Edits to a minibinder against endoribonuclease YbeY

The starting design was a helical, 76-residue minibinder modelled against YbeY from Aquisalinus.

Target: MPDVTPPPEPDHHLVHDVIIEHEAWGDIEPVVASCFKAVMAHDPETFCKGTVALLFTSDEAVQRLNREFLGKDKPTNVLSFPTDEDVMDHDGPIHIGDIALAYETCYREAVDKRVALKDHAAHLIFHGVLHLFGYDHEDDDEALVMEKMETDLLADMGIDDPYAD

Starting design: QTLKERILQFHIRPIRNYLLMVFRRQRASKRDVLEQVMEHFHDMLDEDEREETRRRLRRFLGRHSDEELRRPRRRR

The binder's first helix lay across the target's strands, with F10 against a largely hydrophobic patch and R6 and R13 paired with aspartates. Its second helix met the target helix bearing E68 and F69, while its arginine-rich tail reached an acidic target loop around D84 and D86. All structures and binding effects here are computed and would need experimental confirmation. Each round edited the baseline, the best design up to that point.

Round 1. The predicted affinity with R24Q and P72Y trailed the baseline's by a wide margin. Binder R24 had formed a salt bridge with target D84, and binder P72 had grazed target D86. The variant could not be placed reliably, so its contacts offered no explanation. Both edits were discarded.

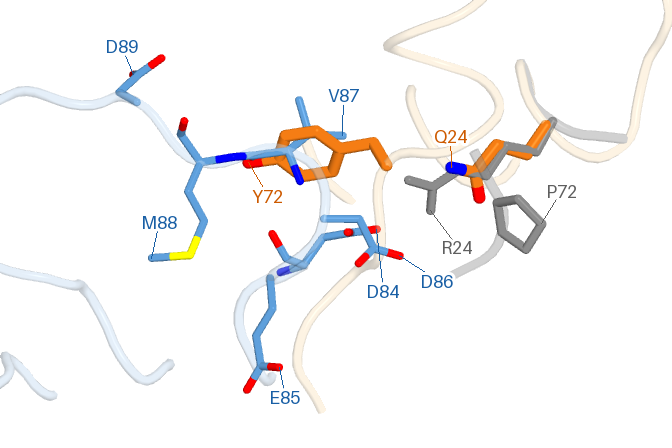
R24Q and P72Y laid onto the earlier design's pose near target D84 and D86, with old side chains gray, new ones orange and target residues blue. Dashes in these pictures mark polar contacts in a single prediction; the text follows the consensus of the predictions, so the two can differ.

Round 2. With R13G and Y18N, engagement was predicted to be severely impaired. Binder R13 had hydrogen-bonded to target H95 and paired with D98, while binder Y18 had rested against target F69. No dependable pose emerged. Losing the charge, losing the ring or loosening the first helix with glycine could each have contributed.

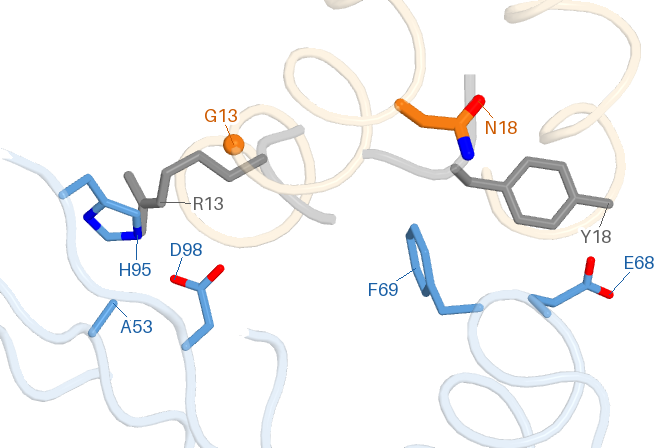
R13G and Y18N with target F69, H95 and D98.

Round 3. The R6L and L20Y variant greatly underperformed the baseline in the predictions. Binder R6 had paired with target D17, hydrogen-bonded to the V18 backbone and lain against I19; binder L20 had contacted target D84. Leucine cannot make those polar bonds, and tyrosine may have crowded the loop, but the pose was too uncertain to tell.

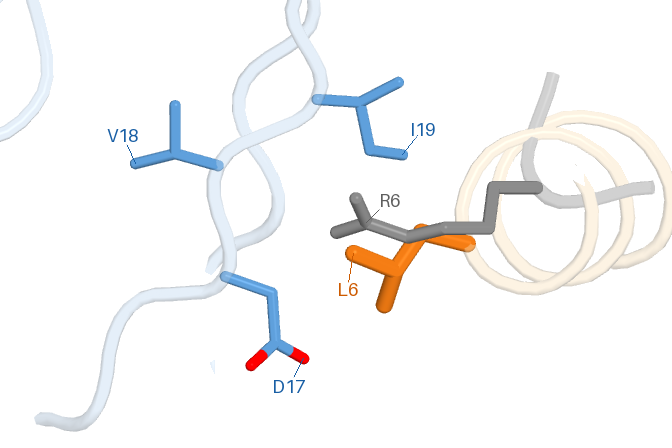
R6L with target D17, V18 and I19.

Round 4. The L3P and I7V variant was a better predicted binder than the baseline. Near the start of the first helix, proline gave up the faint contact of L3 with target I19 and I20, while valine kept the contact with target E21. Binder P14 also reached target D98, suggesting that the helix had settled slightly differently. Neither edit could be credited alone, and both were carried forward.

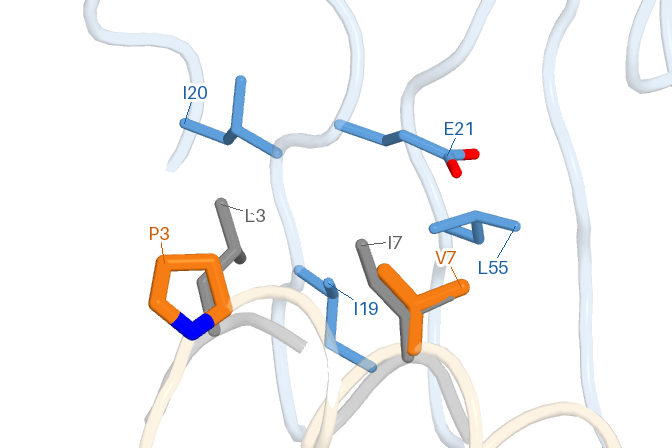
L3P and I7V with target I19, I20 and E21.

Round 5. The computed affinity conferred by P14L far exceeded the baseline's. Leucine, in the middle of the first helix, touched the same target residues as proline: F69, F81 and D98. It probably filled the space by the aromatic rings better and restored a helical backbone hydrogen bond that proline cannot donate. Binder F10 lost contact with target L54, and binder H11 and M44 with target L65, yet this variant became the baseline.

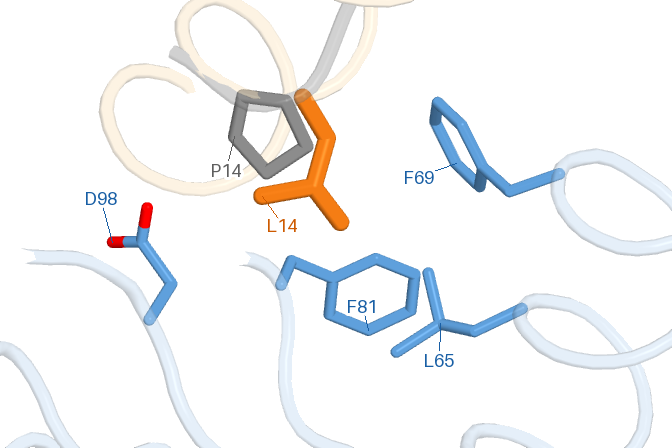
P14L with target F69, F81 and D98.

Round 6. P72N was expected to preserve engagement. Like proline, asparagine in the binder's tail only brushed target D86, suggesting that this side chain contributed little. Binder M44 lost contact with target R64 at no evident cost, and the baseline was retained.

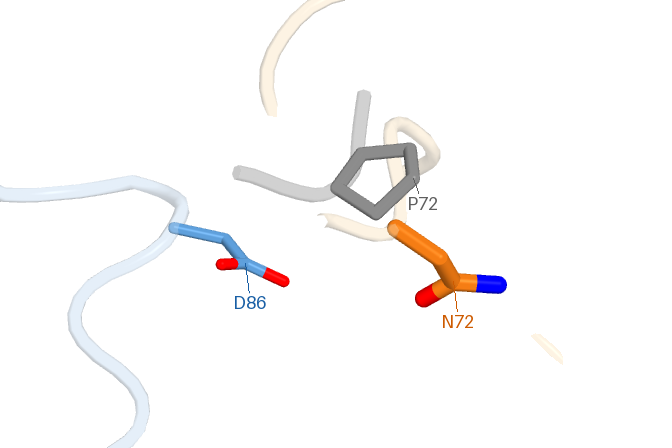
P72N with target D86.

Round 7. With P3L and N17E, the binder was predicted to outperform the baseline. The restored leucine lightly touched target I19, I20 and E21. Binder N17 had hydrogen-bonded to the backbone of target P82; glutamate instead lay along T83 and D84 and bonded to the D84 backbone. Binder R74 gained a salt bridge with target D86, while binder L20 and M44 lost contact with target D84 and R64, respectively. Glutamate's longer reach may have suited the loop despite the nearby negative charge, though its effect was not isolated. Both edits were kept.

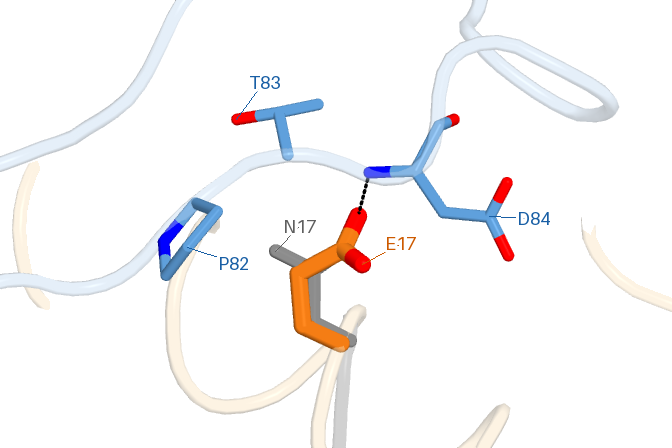
N17E with target P82, T83 and D84.

Round 8. The H40R and F60L variant was about as good a predicted binder as the baseline. In the second helix, arginine kept histidine's hydrogen bond to the target E68 backbone and added a salt bridge with that residue. In the third, leucine extended the contact with target V87 to M88 and D89. Binder R16 and R56 paired with target D89 as binder R63 let it go, and binder F10 lost target A53. Gains and losses apparently balanced, and neither edit was adopted.

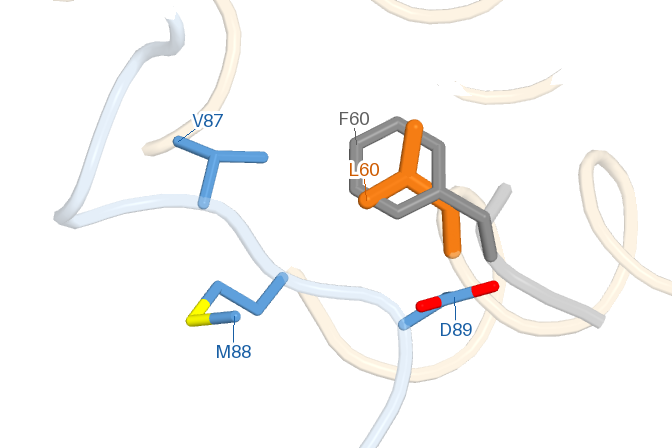
F60L with target V87, M88 and D89.

Round 9. The modelled affinity with R63W and L69I fell below the baseline's. Binder R63, in the third helix, exchanged salt bridges with target D89 and D91 for a tryptophan contact with H90. In the fourth helix, isoleucine barely reached target V87, which leucine had lain against, and binder R74 lost its salt bridge with target D86. A looser fit along this loop was a plausible cause.

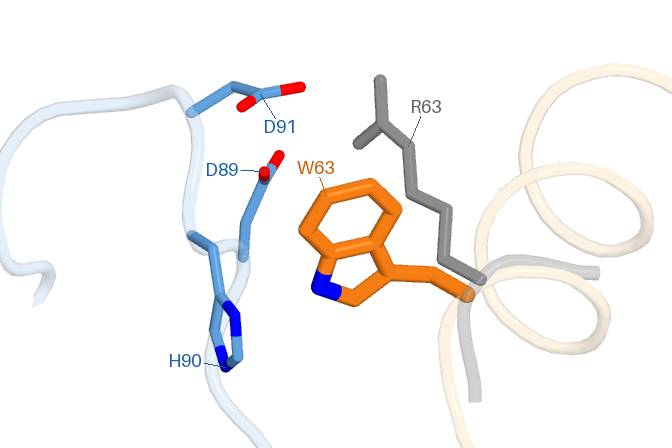
R63W with target D89, H90 and D91.

Round 10. With R24Q and R59Q, engagement was predicted to hold steady, and the baseline stood. Neither glutamine kept a lasting contact, so the salt bridges to target D84 and D91 disappeared. Binder R73 paired with D84 instead, perhaps compensating, while binder R74 left target D86. This tolerance of R24Q pointed to P72Y as the likelier problem in round 1, although the baseline had since changed.

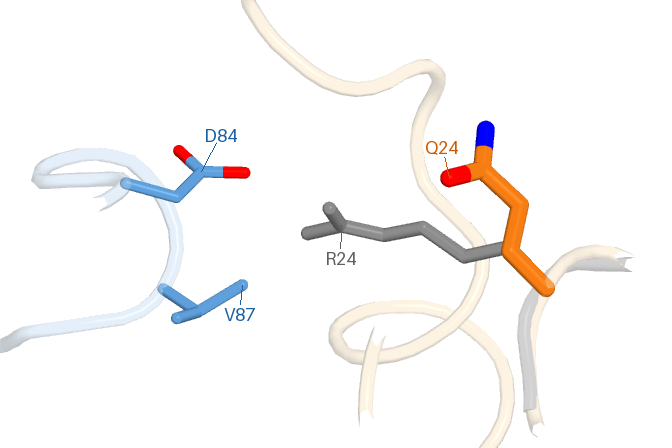
R24Q with target D84 and V87.

Round 11. The R63E variant performed like the baseline in the predictions and was not adopted. Reversing the charge removed the salt bridges with target D89 and D91 and left no stable contact. Those probably exposed pairs thus seemed dispensable, which suggested that the decline in round 9 owed more to tryptophan's bulk or to L69I.

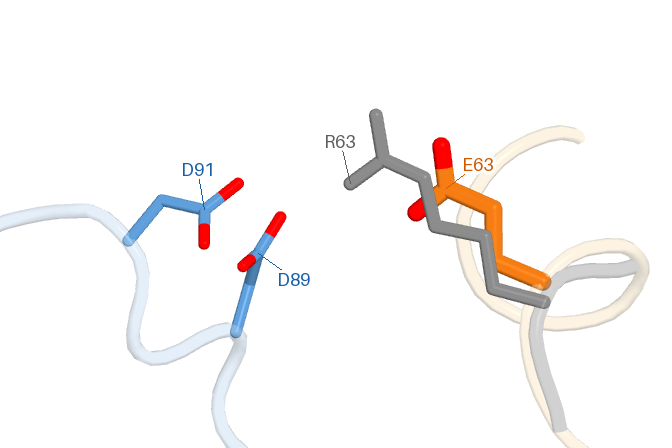
R63E with target D89 and D91.

Round 12. F10Y gave a predicted binder on a par with the baseline, which was retained. Tyrosine kept the ring's contacts with target I19, A53, L55, D98 and I99 and added hydrogen bonds to the backbone of I99 and A100. Binder R13 no longer lay against target D98. The cost of removing water from the hydroxyl may have offset the new bonds.

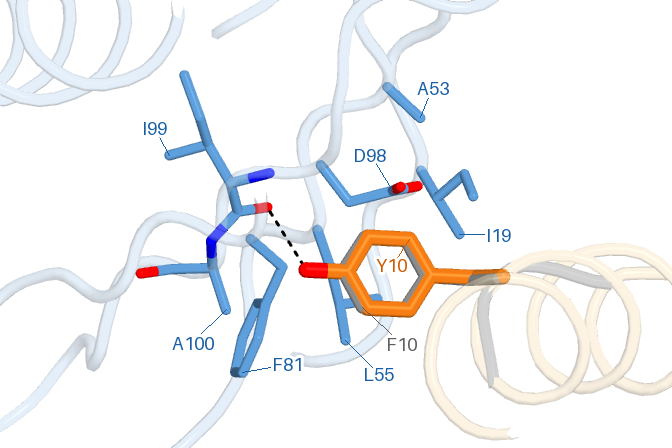
F10Y with target I19, A53, L55, D98, I99 and A100.

Round 13. The predicted affinity with the binder edits H40F and E68R was far below the baseline's. Phenylalanine lay against target E68 but could not hydrogen-bond to its backbone. The binder's own position 68, in the fourth helix, went from grazing target V87 to grazing D86 and H90, and binder R74 lost target D86. The missing hydrogen bond may have mattered, but an effect of E68R could not be excluded.

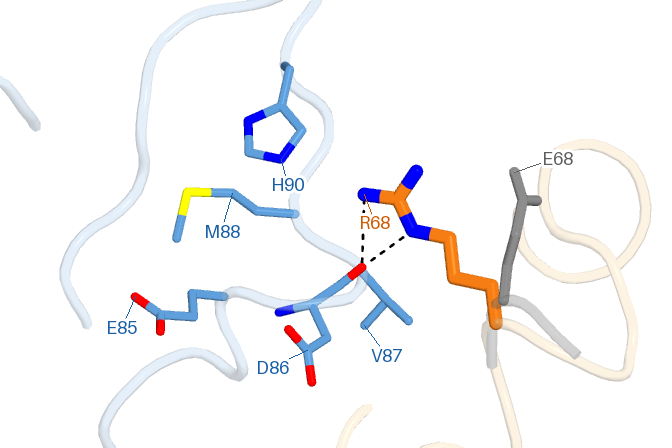
Binder E68R with target D86, V87 and H90.

Round 14. P72G was expected to leave engagement essentially unchanged, and the baseline stayed. Glycine skimmed target D84 as well as the D86 that proline had touched. Together with P72N, this suggested that the tail did not need proline's rigidity here.

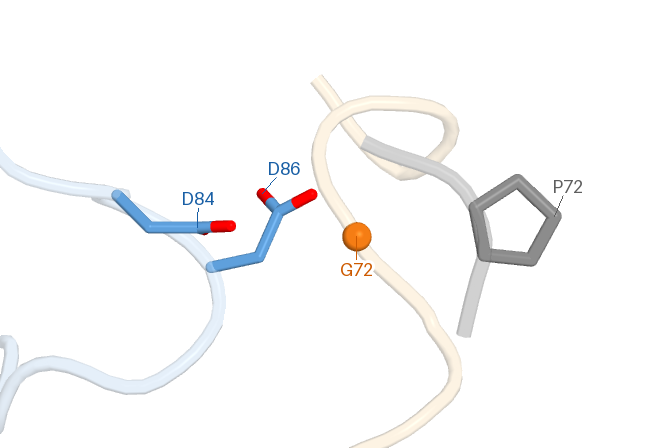
P72G with target D84 and D86.

Round 15. Carrying H40N and R74H, the binder was predicted to underperform the baseline. Asparagine lost the hydrogen bond to the target E68 backbone, and the shorter, mostly neutral histidine lost the salt bridge with target D86; each barely reached its partner. That bridge had also vanished in round 10 without a net penalty, so position 40 was the stronger suspect, though unproven.

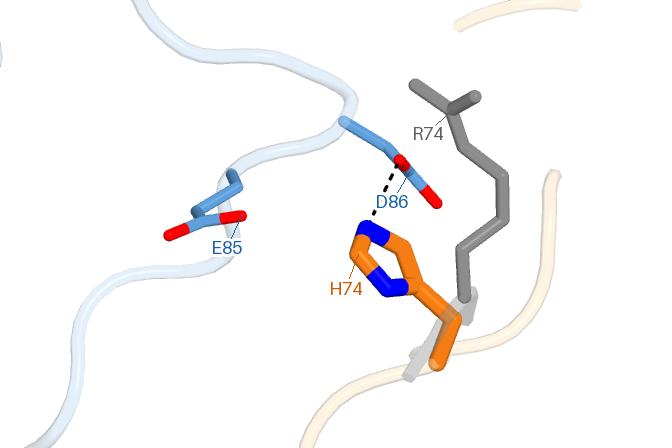
R74H with target E85 and D86.

Round 16. The V7A variant was a worse predicted binder than the baseline. Valine had sat against target E21, whereas alanine made only glancing contact with I19 and E21. A methyl group was probably too small to fill this edge of the interface.

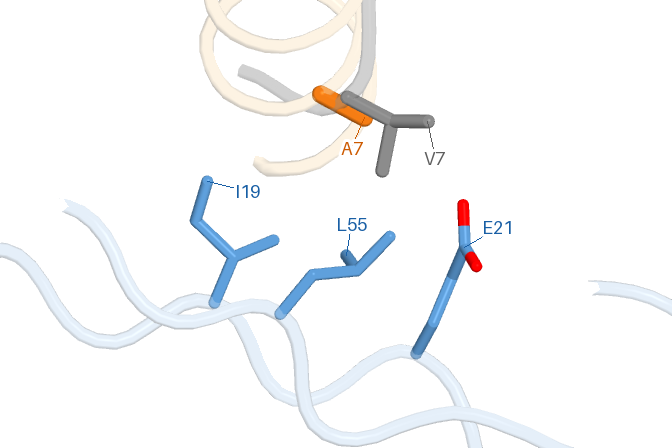
V7A with target I19, E21 and L55.

The best design was that of round 7, which differed from the start by I7V, P14L and N17E. It had a confidently modelled interface and was predicted to bind far better than the starting design.

Final design: QTLKERVLQFHIRLIREYLLMVFRRQRASKRDVLEQVMEHFHDMLDEDEREETRRRLRRFLGRHSDEELRRPRRRR

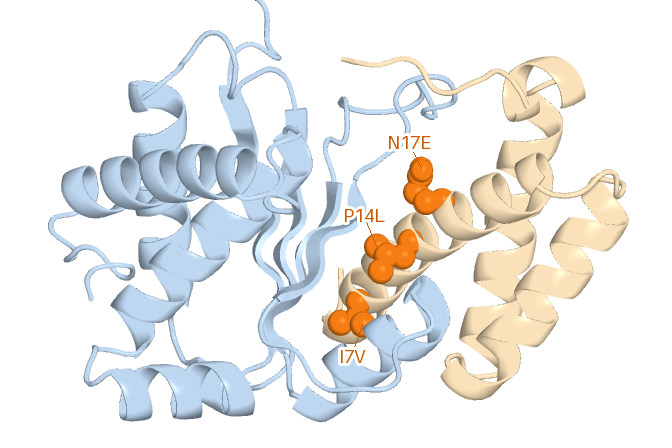
The final complex, with the target pale blue, the binder pale orange and side chains that differ from the start as orange spheres.

The predictions favored an interface carried by the binder's first helix. The clearest preference was for leucine over proline at position 14, against target F69 and F81. Position 10 accepted phenylalanine or tyrosine against target I19, A53 and L55, and position 7 did better with valine than alanine. Evidence from paired edits was less certain, but favored glutamate at 17 along the target's loop backbone and keeping binder R6, R13, Y18 and L20. It also favored histidine or arginine at 40, able to bond to the target E68 backbone.

Around the acidic loop, the models tolerated losing the salt bridges of binder R24, R59 and R63, and extra polar bonds brought no assured gain. They argued against shrinking position 7 to alanine and, more tentatively, against glycine in the first helix or bulky aromatics at binder positions 20, 40, 63 and 72.